Researcher: How does an antibody grip a surface where oily helical patches lie among charged and polar groups? Our target is an albumin domain from Pongo abelii.

The target sequence: RGVFRRDAHKSEVAHRFKDLGEEKFKALVLIAFAQYLQQCPFEDHVKLVNEVTEFAKTCVADESAENCDKSLHTLFGDKLCTVATLRETYGEMADCCAKQEPERNECFLQHKDDNPNLPRLVRPEVDVMCTAFHDNEETFLKKYLYEIARRHPYFYAPELLFFAVRYKAAFTECCQAADKAACLLPKLDELR

The starting antibody Fv: VH: EVQLVQSGAEVKKPGASVKVSCKASGYTFTKYYMHWVRQAPGQGLEWIGGIRPRDGETKYRQKFQGRVTMTADTSTSTVYMELSSLRSEDTAVYYCARRKGHIADPWGTPALAVWGQGTLVTVSS VL: DVQVTQSPSSLSASVGDRVTITCRSSQSDLELFGTSTFSWYLHKPGKAPQLLIYEASSKASGVPDRFSGSGSGTDFTLTISSLQPEDFATYYCMQYFVTLYTFGQGTKVEIK

Backbone model:
């Protein structure tokens, strides 16, 4: 059963939270949930991310607290299996919840949808994007990240976060520029 | 059991090409990235490139760009690496290595967990 | 491009010794964020390399407890707490950064 256990840390979730910091931890958790629950709306994912984040904070405060010694795959699977619409939207994936690790995690991996039949992501006008960025930077960036992650379920999540950080930097620089489009559009094209 | 079995040793002259095979077994071939790493005599390990077997997408270290071609045959679960315009400094043991992380796992580590036995390629006149 | 400098290039040690090998990267691991992309490998002549440590500090399956990894940012360390006869080998660190794999030049651990 130690296939997914990390012997170097008492609490994997606490270690990840400390290494990342809260903001980046939330982003990576959002990516992971979006890549599995590709049809759930953004607002549902924000709720799940906040729940996981508060649990992680309890483990940082006390690594011996309940469930803090469980592997990330176990914790992720347990949280995934609490989603109220799982059976309705993700019927076959919901059947995975009857399995134990490591079989449950393998079951989840097999049900990811490389072609989720989602609408093509259309880039808004630059002024619209910059307004959204200024009005609520966190939500704007997280929503973009969610939309990309749910369309690319096989993308290595830490790399997606790396590109998200560069995406943020492009908006920070270019939404202050005299010609926002001339600054921003080349940078966005380079990122993908 | 997960295994990577490579083709046998090769002796080549400068200017020729070599094609090394790596046959995978014991896992679902299309669900993991495959990489090639070499070690020249008296030298360290050197990454050459990698391939996504499902669709054949490749990435190569710049040094090898234009001389290396990697392909995958999903029907035989085999990855190939071809290196052209060989020189004496291409004499090395060539290893295939599988990425540890499942391609679909967003947290799947890029570390190289499973290695082939190695194929010695000797380039001499 | 990423440069990974491993030290020392060789060392002599006796069975039972504590051995420490370090790697320094020109690219900070913190920029790829929270899951370290550093790993450590053992390589003996005539054998395939063997993964020892991944994500800076996680032991691979079947790796003895005497092996441990640590570090963050640009500096990473492999420690062998009590060297055994089978541990005489060459050790490599490797960093993954944005599709590219870069190995350190290796550390040969020899019997004193």
């Amino acid at each position: 059963r130690g296939v997914f256990r990390r012997d170097a840390h008492k609490s994997e979730v606490a270690h990840r939270f400390k290494d990342l910091g809260e903001e980046k931890f939330k982003a990576l958790v959002l990516i992971a949930f979006a890549q599995y629950l590709q049809q759930c709306p953004f607002e549902d994912h924000v709720k799940l991310v906040n729940e996981v984040t508060e649990f992680a904070k309890t483990c940082v405060a006390d690594e011996s607290a309940e469930n803090c010694d469980k592997s990330l795959h176990t914790l992720f699977g347990d949280k995934l299996c609490t989603v109220a619409t799982l059976r309705e939207t993700y019927g076959e994936m919901a059947d995975c919840c009857a399995k134990q690790e490591p079989e449950r995690n393998e079951c989840f991996l097999q049900h990811k949808d490389d072609n989720p039949n989602l609408p093509r992501l259309v880039r808004p006008e630059v002024d619209v994007m910059c307004t959204a960025f200024h009005d609520n930077e966190e939500t704007f960036l997280k929503k973009y990240l969610y939309e990309i992650a749910r369309r690319h379920p096989y993308f290595y999540a830490p790399e997606l976060l790396f590109f998200a950080v560069r995406y943020k930097a492009a908006f920070t620089e270019c939404c202050q520029a005299a010609d926002k489009a001339a600054c921003l559009l080349p940078k966005l094209d380079e990122l993908r | 059991e997960v295994q990577l079995v490579q083709s046998g040793a090769e002796v080549k002259k400068p200017g020729a090409s070599v094609k090394v095979s790596c046959k995978a077994s014991g896992y679902t071939f299309t669900k993991y990235y495959m990489h090639w790493v070499r070690q020249a005599p008296g030298q360290g390990l050197e990454w050459i490139g990698g391939i996504r077997p499902r669709d054949g997408e490749t990435k190569y270290r710049q040094k090898f760009q234009g001389r290396v071609t990697m392909t995958a045959d999903t029907s035989t679960s085999t990855v190939y690496m071809e290196l052209s315009s060989l020189r004496s400094e291409d004499t090395a043991v060539y290893y295939c290595a599988r990425r540890k992380g499942h391609i679909a796992d967003p947290w799947g580590t890029p570390a190289l967990a499973v290695w082939g036995q190695g194929t010695l390629v000797t380039v001499s006149s | 491009d990423v440069q990974v400098t491993q030290s020392p290039s060789s060392l002599s040690a006796s069975v039972g010794d504590r051995v420490t090998i370090t790697c320094r990267s020109s690219q900070s691991d913190l920029e790829l964020f929270g899951t370290s992309t550093f790993s450590w490998y053992l390589h003996k002549p005539g054998k395939a390399p063997q993964l020892l440590i991944y994500e800076a500090s996680s032991k691979a399956s079947g790796v003895p407890d005497r092996f441990s990894g640590s570090g963050s940012g640009t500096d990473f360390t492999l420690t062998i707490s009590s060297l055994q006869p089978e541990d005489f080998a060459t050790y490599y660190c490797m960093q993954y950064f944005v599709t590219l794999y870069t190995f350190g030049q290796g550390t040969k651990v020899e019997i004193k």

Modeller: It has to cover the nonpolar patches while giving partners to the polar groups it takes out of water. All structures and binding effects here are computed, and only experiments could confirm them. Numbering is sequential along each chain.

Researcher: Would heavy-chain D105I, in CDR-H3, improve on the starting design?

Modeller: No, it is a predicted setback. The aspartate hydrogen-bonds to albumin's His73. Isoleucine cannot make that bond, and the candidate has no reliable modelled placement.

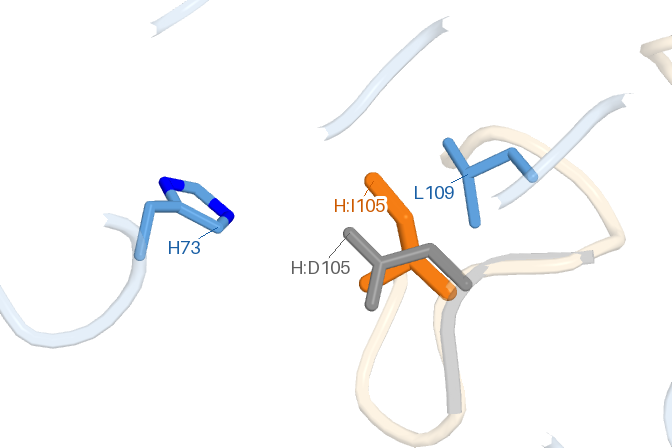
Heavy-chain D105I beside albumin's His73 and Leu109, with the old side chain gray, the new one orange and target residues blue. Dashes in these pictures mark polar contacts in a single prediction; some don't hold up in repeat predictions, and the text doesn't count them.

Researcher: Characterise the effect of heavy-chain D105K.

Modeller: Unfavourable: predicted binding suffers. Lysine replaces the short acid that bonds to albumin's His73 with a long, positive side chain. Length or charge could be responsible, but the pose is too uncertain to tell.

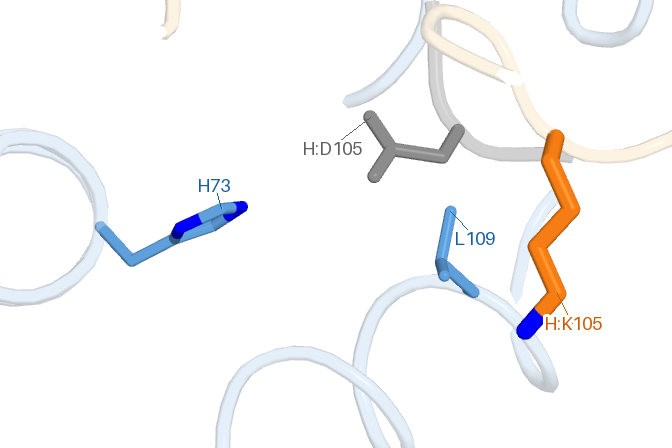
Heavy-chain D105K beside albumin's His73 and Leu109.

Researcher: Explain what heavy-chain W107Q does, further along that loop.

Modeller: It impairs predicted binding. Tryptophan rests against albumin's helical Leu28 and Ala32, whereas glutamine yields no dependable pose. A polar amide is probably a poor substitute for a broad ring on this nonpolar patch.

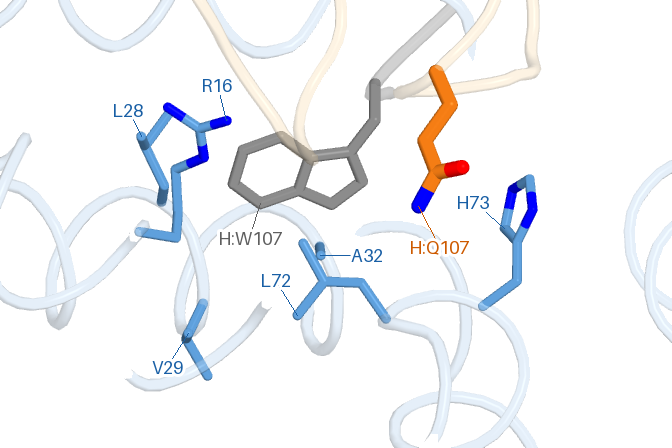
Heavy-chain W107Q with albumin's Leu28, Ala32 and neighbouring residues.

Researcher: Is the heavy-chain R54Y candidate a tighter or looser binder?

Modeller: Tighter, by prediction, and it becomes the running best. Arginine in CDR-H2 only grazes albumin's loop residues Asp114 and Tyr154, while tyrosine lies against Tyr154. That aromatic packing may outweigh losses elsewhere: light-chain Val98 leaves albumin's Phe162, and light-chain Thr99 loses its backbone hydrogen bond to albumin's Glu159.

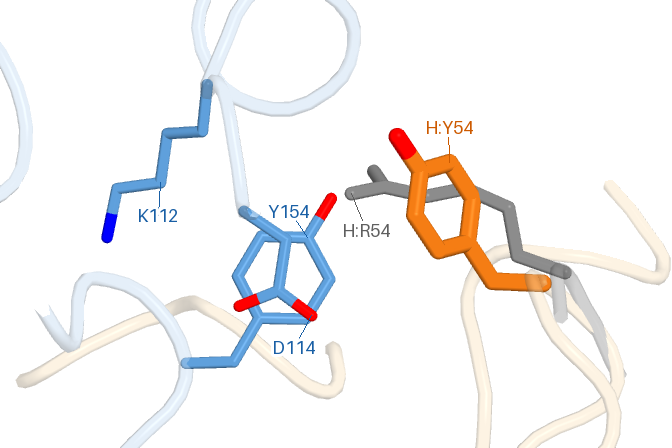
Heavy-chain R54Y near albumin's Lys112, Asp114 and Tyr154, with the old binder laid onto the new pose.

Researcher: Would adding light-chain E55G improve our hit?

Modeller: Yes, a predicted improvement, and it is carried forward. Neither residue at this CDR-L2 position steadily touches albumin, so the effect is presumably indirect. Heavy-chain Lys31 and Asp105 gain hydrogen bonds to albumin's Tyr154 and Asn105 respectively, and light-chain Val98 returns to albumin's Phe162. Meanwhile, heavy-chain Pro110 leaves albumin's Tyr156, and light-chain Gly34 and Val98 lose backbone bonds to albumin's Arg16 and Glu159.

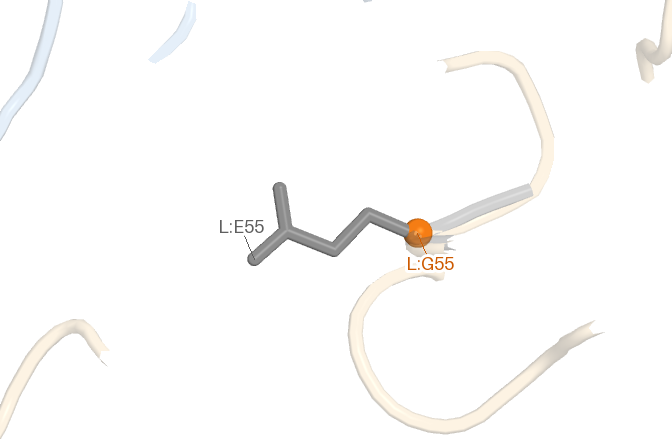
Light-chain E55G, with the old binder laid onto the new pose and no target residue near enough to draw.

Researcher: How would you characterise heavy-chain W107T?

Modeller: Strongly unfavourable for predicted binding. In the running best, this tryptophan spans albumin's Leu28, Ala32, Leu72, His73 and Phe76. Threonine is probably much too small to cover that surface, and no trustworthy pose emerges.

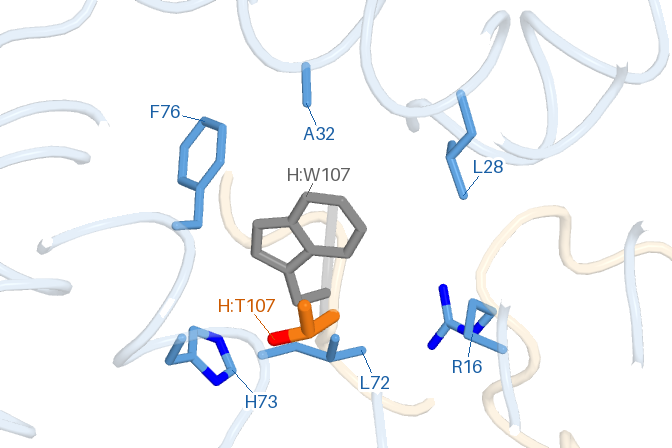
Heavy-chain W107T laid onto the earlier pose, near albumin's Leu28, Ala32, Leu72, His73 and Phe76.

Researcher: What does heavy-chain Y33F, in CDR-H1, do to binding?

Modeller: It greatly impairs predicted binding, although neither ring keeps a steady contact with albumin. Heavy-chain Asp105 loses its packing against albumin's His73 and its bond to albumin's Asn105, and heavy-chain Trp107 leaves albumin's Ala32. The tyrosine hydroxyl may help position CDR-H3, but the contacts do not establish that.

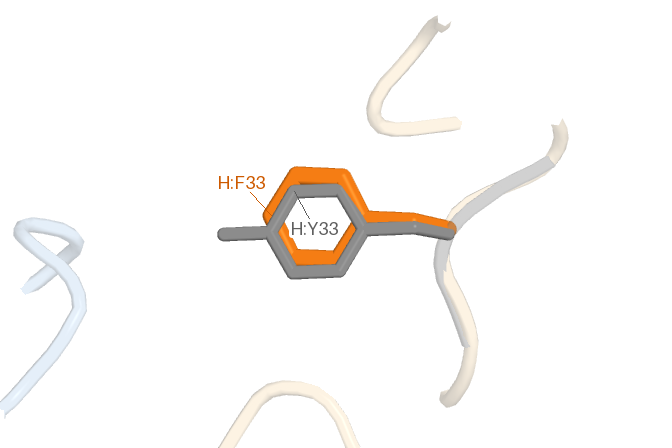
Heavy-chain Y33F, with the old binder laid onto the new pose and no target residue within drawing range.

Researcher: Relative to the running best, is heavy-chain Y54N tighter or looser?

Modeller: Much looser, as modelled. Tyrosine now packs against albumin's Asp114 and Tyr154 and hydrogen-bonds to Asp114, while asparagine merely brushes them. The pose shifts, and heavy-chain Asp105 loses its bond to albumin's Asn105. Since arginine also does less well here, the site seems to favour a ring over polarity or length alone.

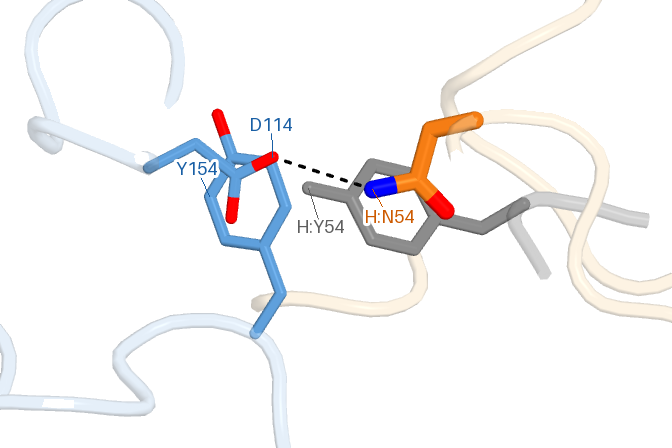
Heavy-chain Y54N beside albumin's Asp114 and Tyr154.

Researcher: Would swapping to the heavy-chain W107F candidate help?

Modeller: No, a computed setback. Phenylalanine keeps contact with albumin's Leu72 and Phe76 but gives up Leu28, Ala32 and His73. Being aromatic apparently does only part of the job, with tryptophan's larger ring system needed to bridge the patch.

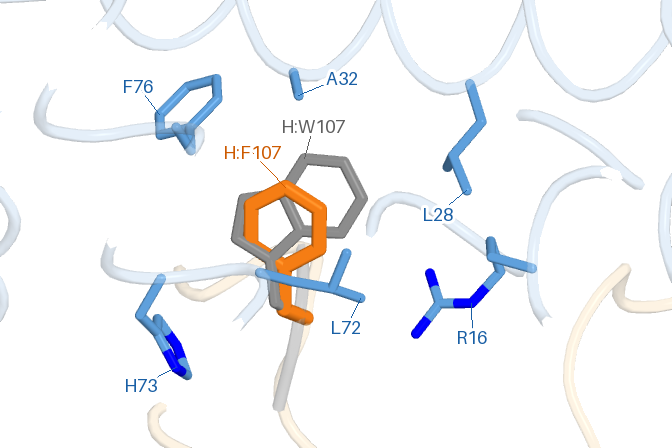
Heavy-chain W107F among albumin's Leu28, Ala32, Leu72, His73 and Phe76.

Researcher: Characterise light-chain F33I, in CDR-L1.

Modeller: Neutral: predicted binding is about the same, so phenylalanine stays. It touches albumin's Pro158, whereas isoleucine touches Phe162. Light-chain Thr35 gains packing and a hydrogen bond with albumin's Asp19, while heavy-chain Tyr54 loses its packing against albumin's Asp114 and Tyr154. These gains and losses may cancel.

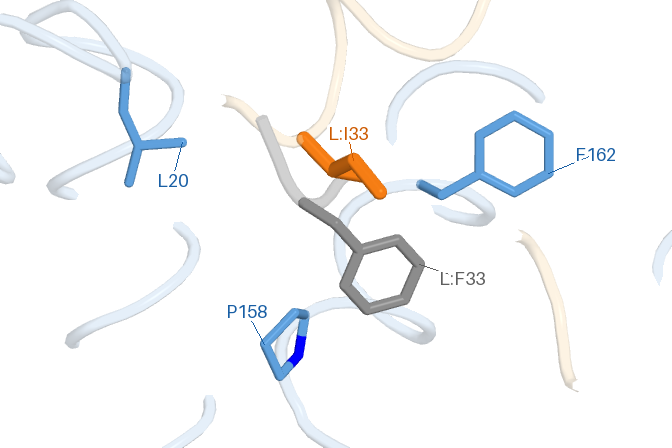
Light-chain F33I near albumin's Leu20, Pro158 and Phe162, with the old binder laid onto the new pose.

Researcher: Explain what light-chain V98L does in CDR-L3.

Modeller: It sharply impairs modelled binding. Both side chains pack against albumin's Phe162, so the local contact does not explain the drop. Elsewhere, heavy-chain Asp105 again loses its bond to albumin's Asn105. Perhaps the bulkier leucine disturbs how the antibody sits.

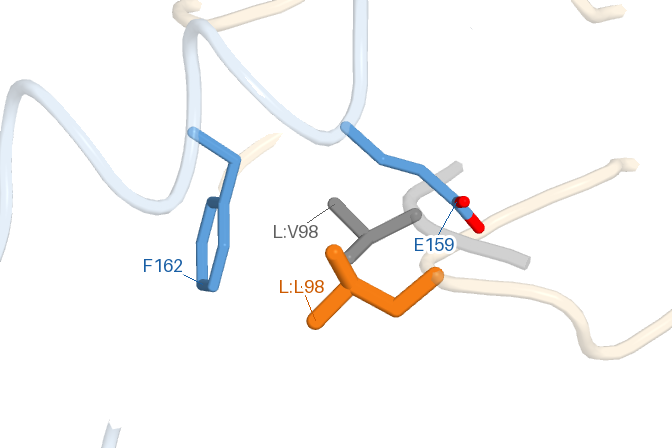
Light-chain V98L beside albumin's Glu159 and Phe162.

Researcher: Does light-chain S36N give a tighter or looser binder?

Modeller: A tighter one, by prediction, making it the running best. Serine in CDR-L1 has no lasting contact with the target, while asparagine hydrogen-bonds to albumin's Tyr156. The longer side chain probably spans a gap that serine cannot.

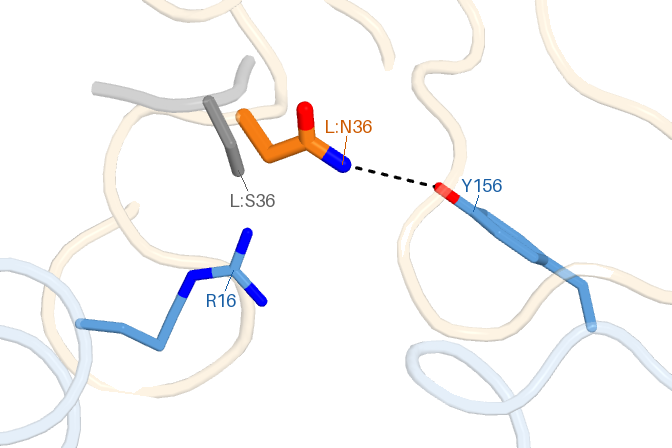
Light-chain S36N beside albumin's Arg16 and Tyr156.

Researcher: Would light-chain N36Q improve on that?

Modeller: No, it is predicted to be a lateral change, and asparagine stays. Glutamine trades the bond to albumin's Tyr156 for packing against its Arg16. Reaching the target may therefore matter more here than making that particular bond.

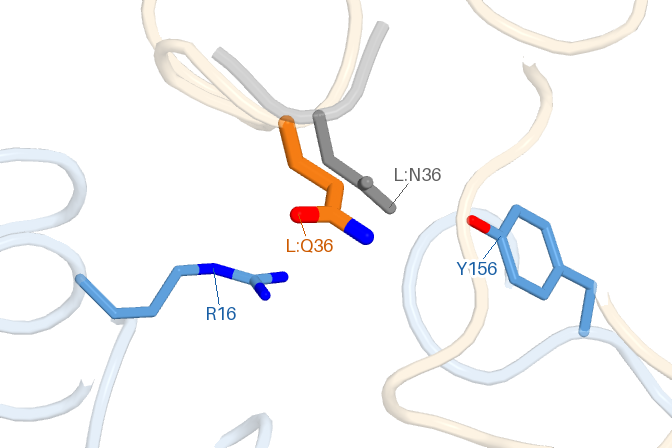
Light-chain N36Q beside albumin's Arg16 and Tyr156.

Researcher: What is the effect of heavy-chain D105N?

Modeller: Very unfavourable: computed binding suffers badly. Aspartate hydrogen-bonds to albumin's His73 and Asn105 and packs against its His73 and Leu109. The asparagine candidate cannot be placed with confidence. Its side chain is nearly the same size, so together with isoleucine and lysine it suggests that the carboxylate itself matters.

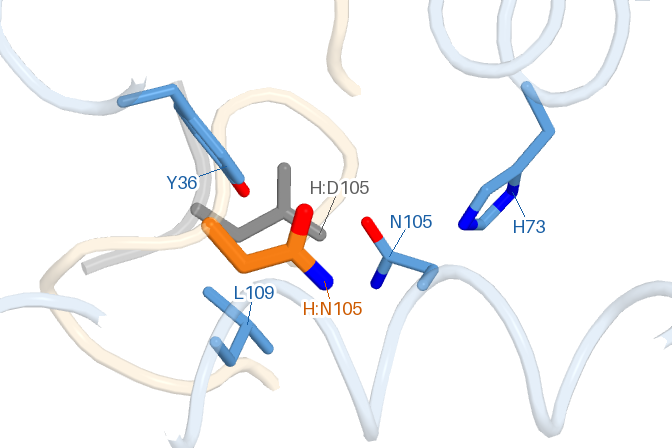
Heavy-chain D105N among albumin's Tyr36, His73, Asn105 and Leu109.

Researcher: Which candidate ranks best overall?

Modeller: The one combining heavy-chain R54Y with light-chain E55G and S36N, which is predicted to bind far better than the start.

Its sequence: VH: EVQLVQSGAEVKKPGASVKVSCKASGYTFTKYYMHWVRQAPGQGLEWIGGIRPYDGETKYRQKFQGRVTMTADTSTSTVYMELSSLRSEDTAVYYCARRKGHIADPWGTPALAVWGQGTLVTVSS VL: DVQVTQSPSSLSASVGDRVTITCRSSQSDLELFGTNTFSWYLHKPGKAPQLLIYGASSKASGVPDRFSGSGSGTDFTLTISSLQPEDFATYYCMQYFVTLYTFGQGTKVEIK

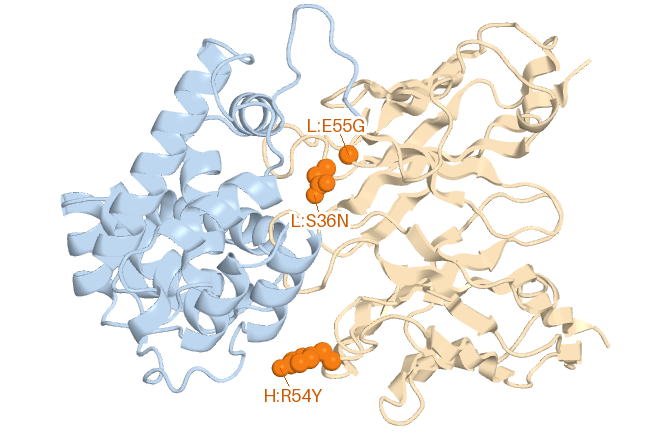
The whole final complex, with albumin pale blue, the antibody pale orange and side chains that differ from the start as orange spheres.

Researcher: So what does this target want from a binder?

Modeller: The predictions favour a heavy chain with a short acid, Asp105, facing albumin's His73 and Asn105, and a broad aromatic, Trp107, covering the helical patch around albumin's Leu28 and Phe76. They also favour heavy-chain Tyr54, which offers packing and hydrogen bonding at albumin's Asp114 and Tyr154.

On the light chain, they favour an amide long enough to reach albumin from position 36, glycine over glutamate at 55, and valine over leucine at 98. Position 33 accepts phenylalanine or isoleucine.

The changes to avoid are removing the charge of heavy-chain Asp105, shrinking heavy-chain Trp107 or Tyr54, and stripping the hydroxyl from heavy-chain Tyr33. As that tyrosine suggests, even a conservative change at a residue with no steady target contact can cost a great deal of predicted binding.